Shaping a nanobody against holo-[acyl-carrier-protein] synthase

The nanobody covered a largely helical surface of holo-[acyl-carrier-protein] synthase from Betaproteobacteria, where hydrophobic side chains lay among charged ones, bordered by a strand and a loop. All structures and effects on binding described here were computed, with each outcome a prediction model's judgment of the interface rather than a measurement.

Target sequence: MIVGIGTDVVVIARMRALYDRWGDRLVNRILGEQERQVFQARLGRGQAGLARAVSYLAKRFAAKEAVGKALGCGLSSPMSLHSLQVLNNAAGAPQAVAQKGLASYLSERGLVVHISVSDEQDLAQAFAIVESQPPLSSH

Starting nanobody: EVQLVESGGGLVQAGESLRLSCAASGSIGGFFSAGWYRQPPGKQREGVAAITIFGRIYYAESVKGRFAISKANAKNTVYLQMNSLRPEDTAVYYCKVSTIDGQYWGQGTQVTVSS

Backbone model:
């Protein structure tokens, strides 16, 4: 059963302006450890690397906002910018990976988070669904 | 370093309104996020409302439709308009501001709603 949905859109140019102002401090405030490794790897890929890294940062921020909306708590407990990482699986698809307190919150309530993340020119977009796991079939 | 000065608390009757203000002092580049927390008597501090750097606004379910958060960036000030107050809203209200460099809390202001 779907118990929440959320969407968020971040203007990438605004994220770029914040990155130009605050640099790695902004990155550290938004991204978890594994996400920071991806950000840095993209940043190091020549002239176009900065644009790709900033887009990555904007997409992760949008995803975390969308999940917070879907949970109904925004970025307040149990959600925070570091309680969730958005990491690609082996197929390259982004997955919501809950950390610590958020992971416990979801597990205790039988909740699963699904996300979709994309960008279009100037915008990073994210969509999130929170669903309750149905009880196992009694067949 | 940021200092926060809260005002607007007090004693009111159920159904009335109050407006809390939180003025930030010191040199800051702007809020990464700002919000209000409250601690009811004998309970843990809980989040009430928040506004983020991109202008996203969040409310606790118990206050949605009754409370409104806003900010005046030019004044480094965050407001909480509290309408249709209930005795259950009685608490010490704290302002919290997150800048890129750290998090700062106000001293708290008492809001008491009598029935």
């Amino acid at each position: 059963m779907i118990v929440g949905i959320g969407t968020d859109v971040v203007v990438i140019a605004r994220m770029r302006a914040l990155y130009d102002r605050w640099g790695d401090r902004l990155v550290n405030r938004i991204l978890g450890e594994q996400e920071r490794q991806v950000f840095q790897a993209r940043l190091g890929r020549g002239q176009a690397g900065l644009a790709r890294a900033v887009s990555y940062l904007a997409k992760r921020f949008a995803a975390k906002e969308a999940v917070g909306k879907a949970l109904g708590c925004g970025l307040s407990s149990p959600m925070s910018l570091h309680s969730l990482q958005v990491l690609n699986n082996a197929a390259g698809a982004p997955q919501a990976v809950a950390q610590k307190g958020l992971a416990s919150y979801l597990s205790e309530r039988g909740l699963v988070v699904h996300i979709s993340v994309s960008d279009e020119q100037d915008l990073a977009q994210a969509f999130a669904i929170v669903e309750s796991q149905p009880p196992l079939s009694s067949h | 370093e940021v200092q926060l000065v809260e005002s607007g608390g007090g004693l009111v009757q159920a159904g009335e309104s109050l407006r809390l203000s939180c003025a930030a002092s010191g040199s800051i580049g702007g809020f990464f996020s700002a919000g209000w927390y409250r601690q009811p008597p004998g309970k843990q501090r809980e989040g009430v409302a928040a506004i983020t750097i991109f202008g996203r606004i969040y409310y606790a379910e118990s206050v949605k439709g009754r409370f409104a958060i806003s900010k005046a960036n030019a004044k480094n000030t965050v407001y909480l308009q509290m309408n249709s107050l209930r005795p259950e809203d009685t608490a010490v209200y704290y302002c919290k501001v997150s800048t890129i460099d750290g998090q700062y809390w106000g001293q708290g202001t008492q809001v008491t709603v009598s029935s």

Numbering runs sequentially along each chain, without an antibody scheme. In the starting model, Phe32 of CDR1 lay against target Trp22, Leu26, Arg29 and Leu81. CDR2 set Phe54 among target Val10, Arg14, Met15, Leu18 and Phe61, while its Arg56 and Tyr58 reached target Asp8 and Glu65. CDR3 placed Ile100 beside target Trp22 and paired Asp101 with target Arg25. Each trial was made from, and compared with, the best design so far, called the parent.

1. Isoleucine 53 to valine and tyrosine 58 to alanine came out behind in the prediction. In the parent, Ile53 rested on target Leu18 and Trp22, while Tyr58 hydrogen-bonded to target Glu65 and covered Gly74. The variant could not be placed reliably. Trimming both side chains may have removed too much support from CDR2, and the starting design remained the parent.

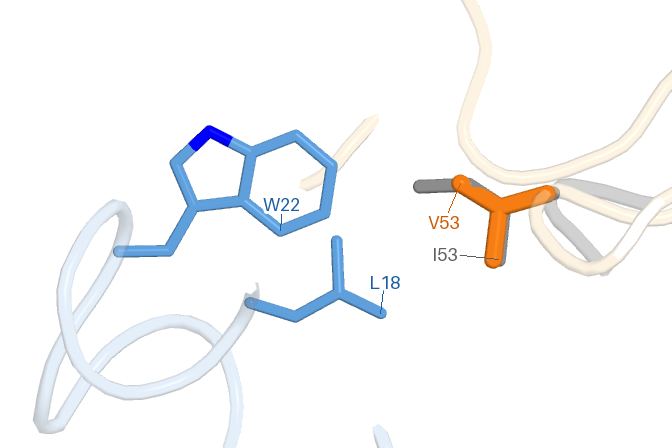
Isoleucine 53 to valine beside target Leu18 and Trp22, with the old side chain gray, the new one orange and target residues blue. These views use one predicted model apiece and draw its polar contacts as dashes; some don't hold up in repeat predictions, and the text doesn't count them.

2. Phenylalanine 32 to methionine, tyrosine 58 to leucine and threonine 99 to tryptophan were expected to hurt. The swaps removed the ring lying against target Trp22 and Leu26 and the hydroxyl bonded to target Glu65, and added bulk where the binder's backbone met target Arg29. No dependable pose emerged to show which mattered, and all were dropped.

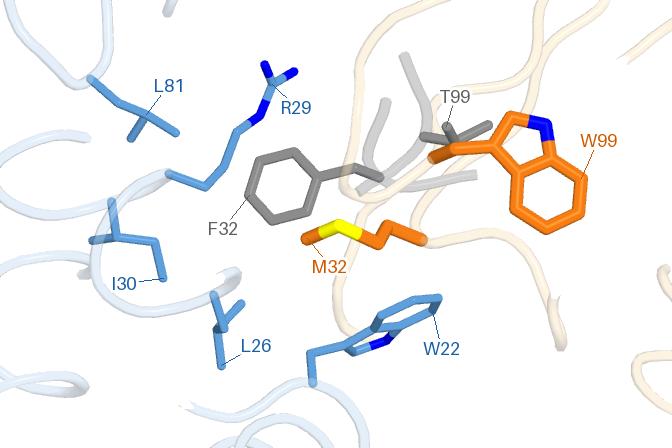
Phenylalanine 32 to methionine and threonine 99 to tryptophan, with target Trp22, Leu26, Arg29, Ile30 and Leu81.

3. Glycine 30 to leucine, serine 33 to valine and serine 98 to glutamate came out far ahead in the prediction. Gly30 and Ser33 had lacked stable contacts, and Ser98 had only grazed target Arg29. Now Leu30 covered target Leu18 and Trp22, taking over from binder Ile53, and Val33 and Thr52 both met target Leu75. Glu98 formed a salt bridge with target Arg29. Added hydrophobic burial and charge pairing plausibly explained the gain, though their shares could not be separated. This became the parent.

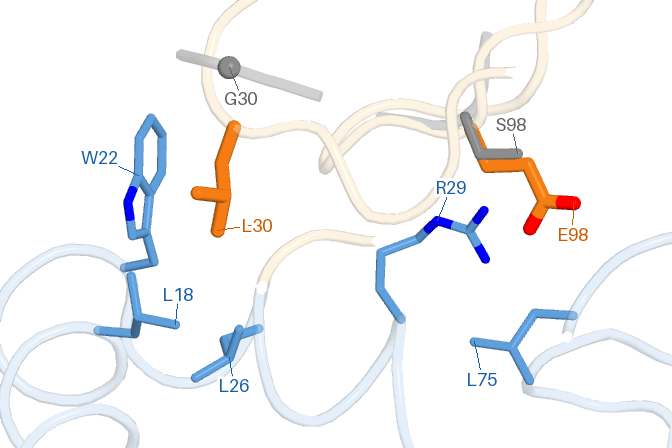
Glycine 30 to leucine and serine 98 to glutamate near target Leu18, Trp22, Leu26, Arg29 and Leu75, with the old binder overlaid on the new pose.

4. Leucine 30 to phenylalanine, arginine 56 to valine and tyrosine 59 to phenylalanine left the prediction about level, so the parent stayed. Phe30 still covered target Leu18 and Trp22, and position 59 remained off the interface. Val56 gave up the salt bridge to target Asp8 and the hydrogen bond to the Val9 backbone, but also removed a positive charge from beside target Lys69. Those effects may have cancelled.

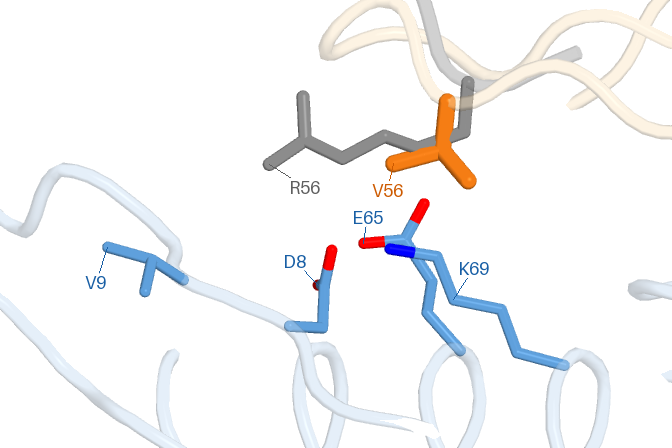
Arginine 56 to valine, with target Asp8, Val9, Glu65 and Lys69.

5. Glycine 29 to threonine and glutamine 103 to isoleucine made little predicted difference and were not kept. Position 29 lost a glancing contact with target Trp22, and position 103 gained one with target Arg29. Both seemed too peripheral to matter much.

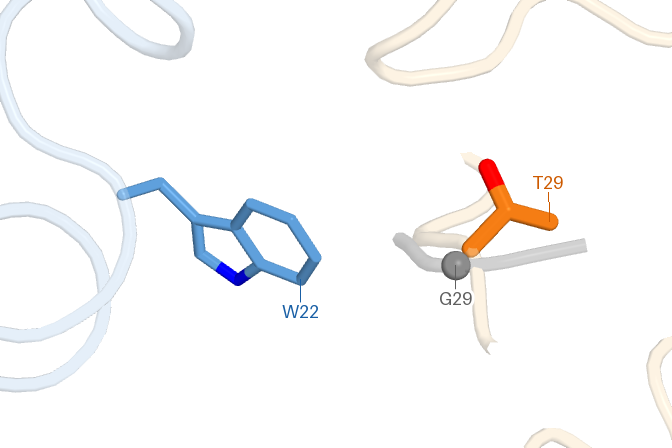
Glycine 29 to threonine, shown with target Trp22.

6. Phenylalanine 54 to methionine with arginine 56 to tryptophan fell behind the parent in the prediction. Met54 kept target Val10, Arg14 and Phe61 and reached Glu65, but lost Met15 and Leu18. Trp56 leaned on target Lys69 without replacing the arginine's polar bonds. A less completely filled hydrophobic patch, the missing bonds, or both could have been responsible.

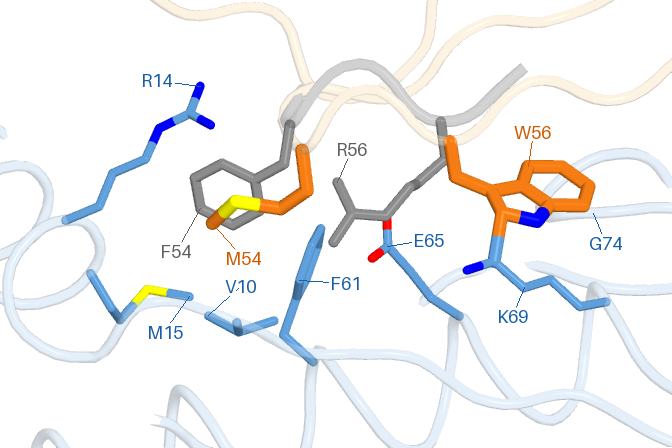
Phenylalanine 54 to methionine and arginine 56 to tryptophan, with target Val10, Arg14, Met15, Phe61, Glu65, Lys69 and Gly74.

7. Phenylalanine 54 to leucine, isoleucine 100 to alanine and glycine 102 to glutamine were expected to hurt badly. Phe54 had filled the patch around target Met15 and Phe61, Ile100 had covered target Trp22, Arg25 and Leu26, and Gly102 had merely brushed target Arg29. The variant found no convincing placement, perhaps because two hydrophobic anchors shrank at once.

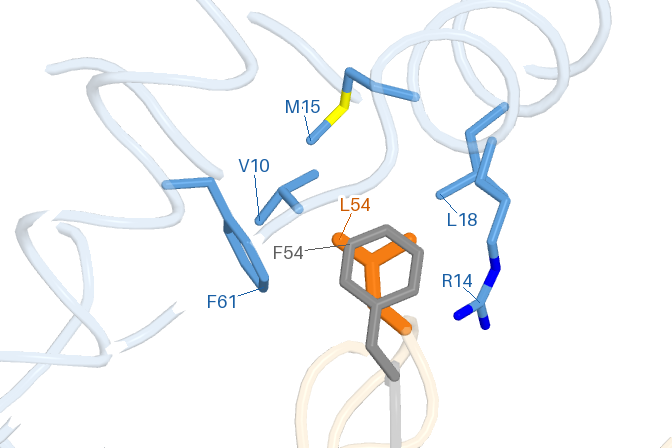
Phenylalanine 54 to leucine among target Val10, Arg14, Met15, Leu18 and Phe61.

8. With phenylalanine 32 to glutamate and tyrosine 58 to glutamine, the design came out far behind in the prediction. Phe32 had sat among target Leu26, Arg29, Ile30 and Leu81, while Tyr58 had bonded to target Glu65 and lain along Lys69, Cys73 and Gly74. The new pose was uncertain, but burying a carboxylate among mostly aliphatic neighbours would probably be costly, even with an arginine nearby.

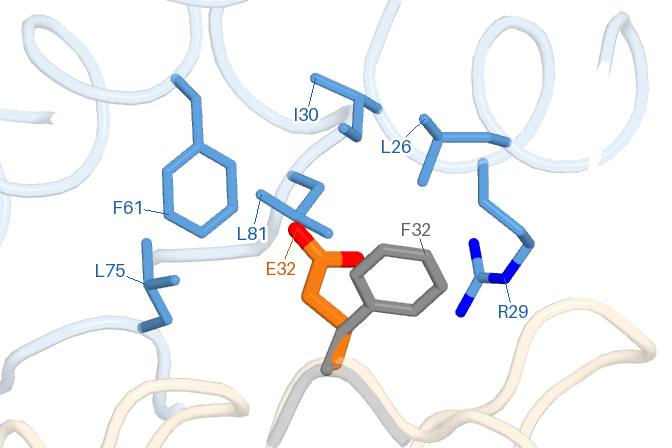
Phenylalanine 32 to glutamate near target Leu26, Arg29, Ile30, Phe61, Leu75 and Leu81, with the variant overlaid on the parent's pose.

9. Isoleucine 53 to valine, tyrosine 58 to alanine and isoleucine 100 to leucine were together expected to hurt. Position 53 traded target Phe61 for Leu18, and Leu100 kept the isoleucine's partners while adding target Arg29. The clearest loss was at Ala58, which gave up the bond to target Glu65 and only skimmed Gly74. Leaving that glutamate without a replacement partner may have mattered, but the swap was not tested alone.

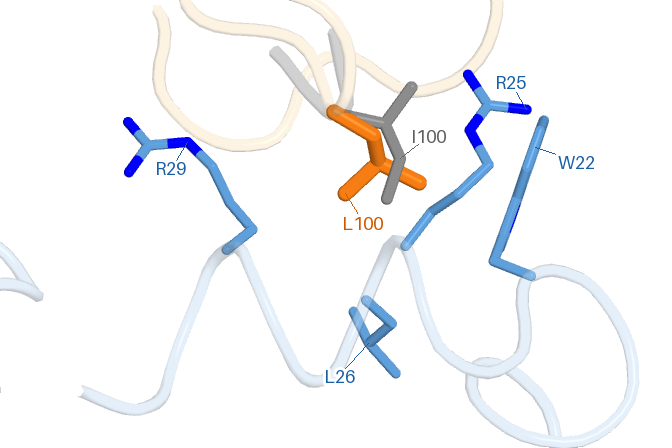
Isoleucine 100 to leucine, with target Trp22, Arg25, Leu26 and Arg29.

10. Arginine 56 to tyrosine, tyrosine 58 to phenylalanine and tyrosine 59 to phenylalanine came out about even in the prediction, and the parent was retained. The bonds to target Asp8, Val9 and Glu65 disappeared. Tyr56 rested on target Lys69, Phe58 lay along target Gly72 to Gly74, and Ile53 regained target Leu18, while position 59 stayed clear. Relief of charge repulsion and the new packing may have offset the lost bonds.

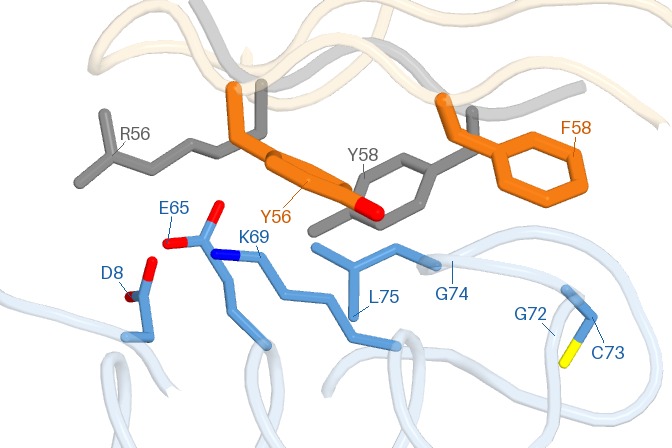
Tyrosine 58 to phenylalanine and arginine 56 to tyrosine, with target Asp8, Glu65, Lys69 and Gly72 through Leu75.

11. Phenylalanine 54 to leucine, glutamate 98 to methionine and aspartate 101 to serine put the design far behind in the prediction. The swaps removed the acids paired with target Arg29 and Arg25, along with the ring beside target Phe61, and no trustworthy pose remained. Leu54 had now appeared in two large setbacks, each time with other plausible causes.

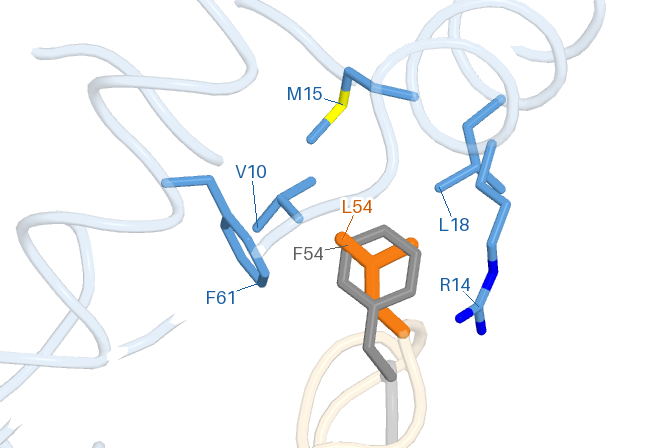
Phenylalanine 54 to leucine, with target Val10, Arg14, Met15, Leu18 and Phe61.

12. Valine 33 to tyrosine, isoleucine 53 to valine and isoleucine 100 to aspartate were expected to hurt greatly. In the parent, Val33 met target Leu75, Ile53 met target Phe61, and Ile100 covered target Trp22, Arg25 and Leu26. The variant's placement was unresolved. Tyrosine may have been too bulky at position 33, and aspartate would have been a poor cover for a largely nonpolar surface.

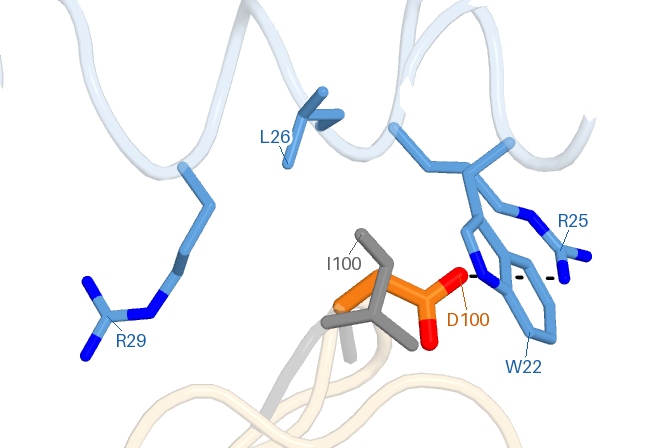
Isoleucine 100 to aspartate, with target Trp22, Arg25, Leu26 and Arg29.

13. Phenylalanine 31 to valine, isoleucine 53 to valine and arginine 56 to serine came out ahead in the prediction and were carried forward. Position 31 made no lasting contact either way. Val53 kept target Phe61 and added a backbone hydrogen bond to target Arg14. Ser56 hydrogen-bonded to target Asp8 and Lys69, so a hydroxyl now partnered the lysine that had faced a like charge, a plausible source of the gain. Elsewhere, binder Tyr37 bonded to target Ser76 and binder Tyr58 to the target Gly72 backbone, while Thr52 left target Leu75 and Tyr58 left target Lys69. No single swap could be credited.

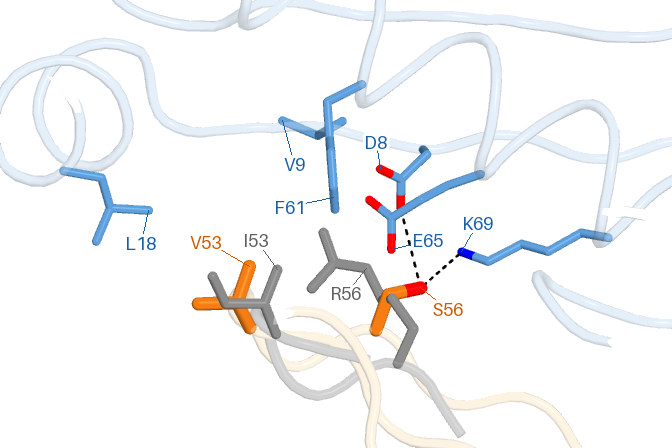
Arginine 56 to serine and isoleucine 53 to valine, with target Asp8, Val9, Leu18, Phe61, Glu65 and Lys69.

14. Leucine 30 to proline, valine 53 to proline and tyrosine 58 to phenylalanine fell far behind the new parent in the prediction, with no credible pose. Leu30 had covered target Leu18 and Trp22, the Val53 backbone had bonded to target Arg14, and Tyr58 had bonded to target Gly72. Proline restricts the backbone and lacks an amide hydrogen, so distorted loops seemed likelier culprits than Phe58, which had been tolerated in trial 10.

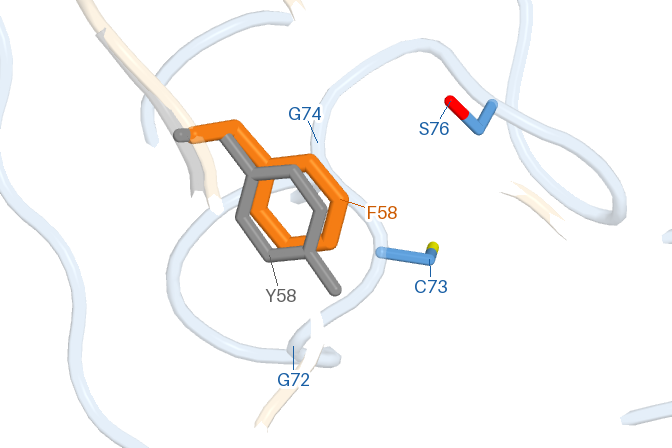
Tyrosine 58 to phenylalanine, with target Gly72, Cys73, Gly74 and Ser76.

15. Phenylalanine 32 to leucine and tyrosine 58 to serine were expected to help, and this design became the parent. Leu32 held target Arg29 and Leu81 but lost Leu26 and Ile30. Ser58 gave up the bond to target Gly72 and only brushed Cys73 and Gly74. Meanwhile, binder Ser56 gained a hydrogen bond to target Glu65, which may be why a small residue at 58 was acceptable here. With so much packing lost, the contacts did not fully explain the improvement.

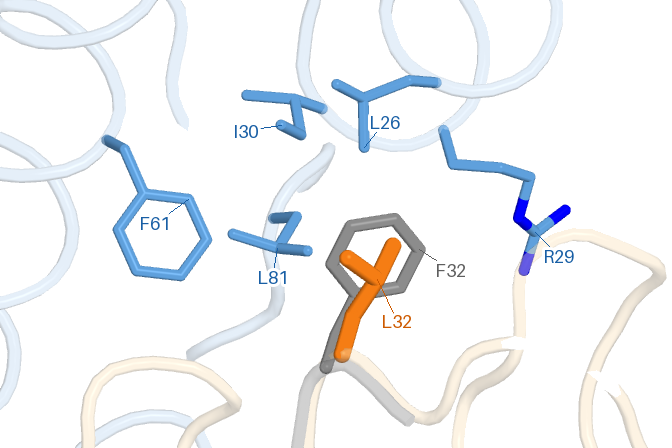
Phenylalanine 32 to leucine, with target Leu26, Arg29, Ile30, Phe61 and Leu81.

16. Valine 33 to tyrosine, phenylalanine 54 to glutamate and glycine 102 to glutamine came out far behind in the prediction. The nanobody adopted a different pose. Glu54 left the phenylalanine's hydrophobic patch for a salt bridge with target Arg25, position 33 moved from target Leu75 to Trp22, and position 102 grazed target Arg14 instead of Arg29. The original arrangement probably could not accommodate the charge at 54, the bulk at 33, or both.

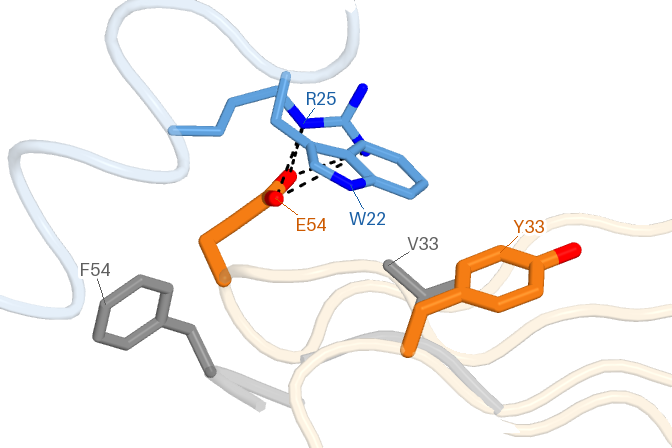
Phenylalanine 54 to glutamate and valine 33 to tyrosine near target Trp22 and Arg25, with the old binder overlaid on the new pose.

17. Serine 56 to glycine, isoleucine 57 to glutamine and isoleucine 100 to glutamate were expected to hurt and were discarded. Gly56 lost the hydrogen bonds to target Asp8, Glu65 and Lys69, while position 57 shifted a faint contact from target Lys69 to Glu65. Glu100 stayed on target Trp22 and formed a salt bridge with Arg25 but lost Leu26. The new charge pair apparently did not repay these losses.

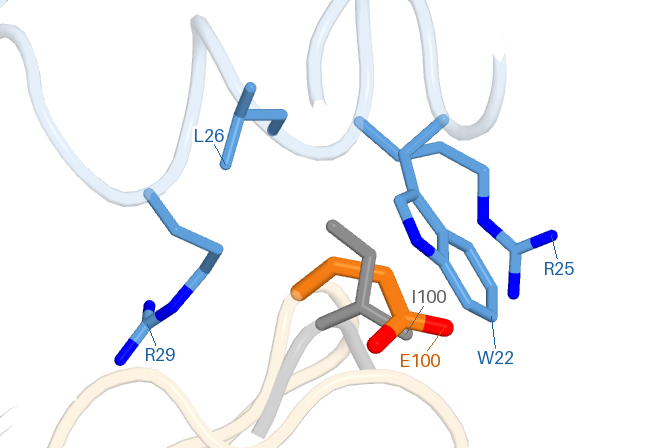
Isoleucine 100 to glutamate, with target Trp22, Arg25, Leu26 and Arg29.

The best design overall came from trial 15. It combined the swaps of trials 3, 13 and 15 and was predicted to be far ahead of the start, with a confidently modelled interface.

Final nanobody: EVQLVESGGGLVQAGESLRLSCAASGSIGLVLVAGWYRQPPGKQREGVAAITVFGSISYAESVKGRFAISKANAKNTVYLQMNSLRPEDTAVYYCKVETIDGQYWGQGTQVTVSS

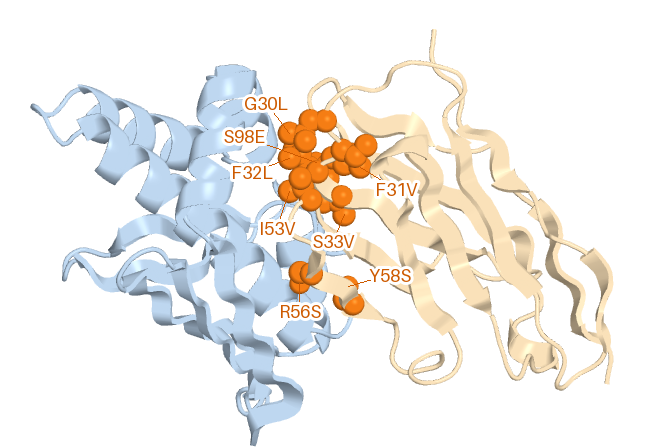
The final complex, with the target pale blue, the binder pale orange and side chains that differ from the start as orange spheres.

Against this target, the predictions favored a hydrophobic core with matched polar edges. In CDR2, that meant phenylalanine at 54, spanning target Val10, Arg14, Met15, Leu18 and Phe61, beside Val53, which ended up on target Leu18. Every design that replaced the ring fell behind, although none changed it alone. In CDR1, it meant leucine or phenylalanine at 30 over target Leu18 and Trp22, either of those at 32 by target Leu81, and a compact valine at 33 on target Leu75. CDR3 completed the core with isoleucine at 100 against target Trp22 and Leu26.

At the edges, the predictions favored acids at 98 and 101 facing target Arg29 and Arg25, and a small hydroxyl side chain at 56 among target Asp8, Glu65 and Lys69. Further hydrogen bonds ran from binder Thr52 to target Glu65, from the Thr99 backbone to target Arg29, and from framework Tyr37 to the target Ser77 backbone. A ring at 58 appeared dispensable once Ser56 was present. The swaps to avoid, all judged in combination with others, were acids at the hydrophobic positions 32, 54 and 100, alanine at 100, tyrosine at 33, prolines at 30 and 53, glycine at 56, and removal of the CDR3 acids.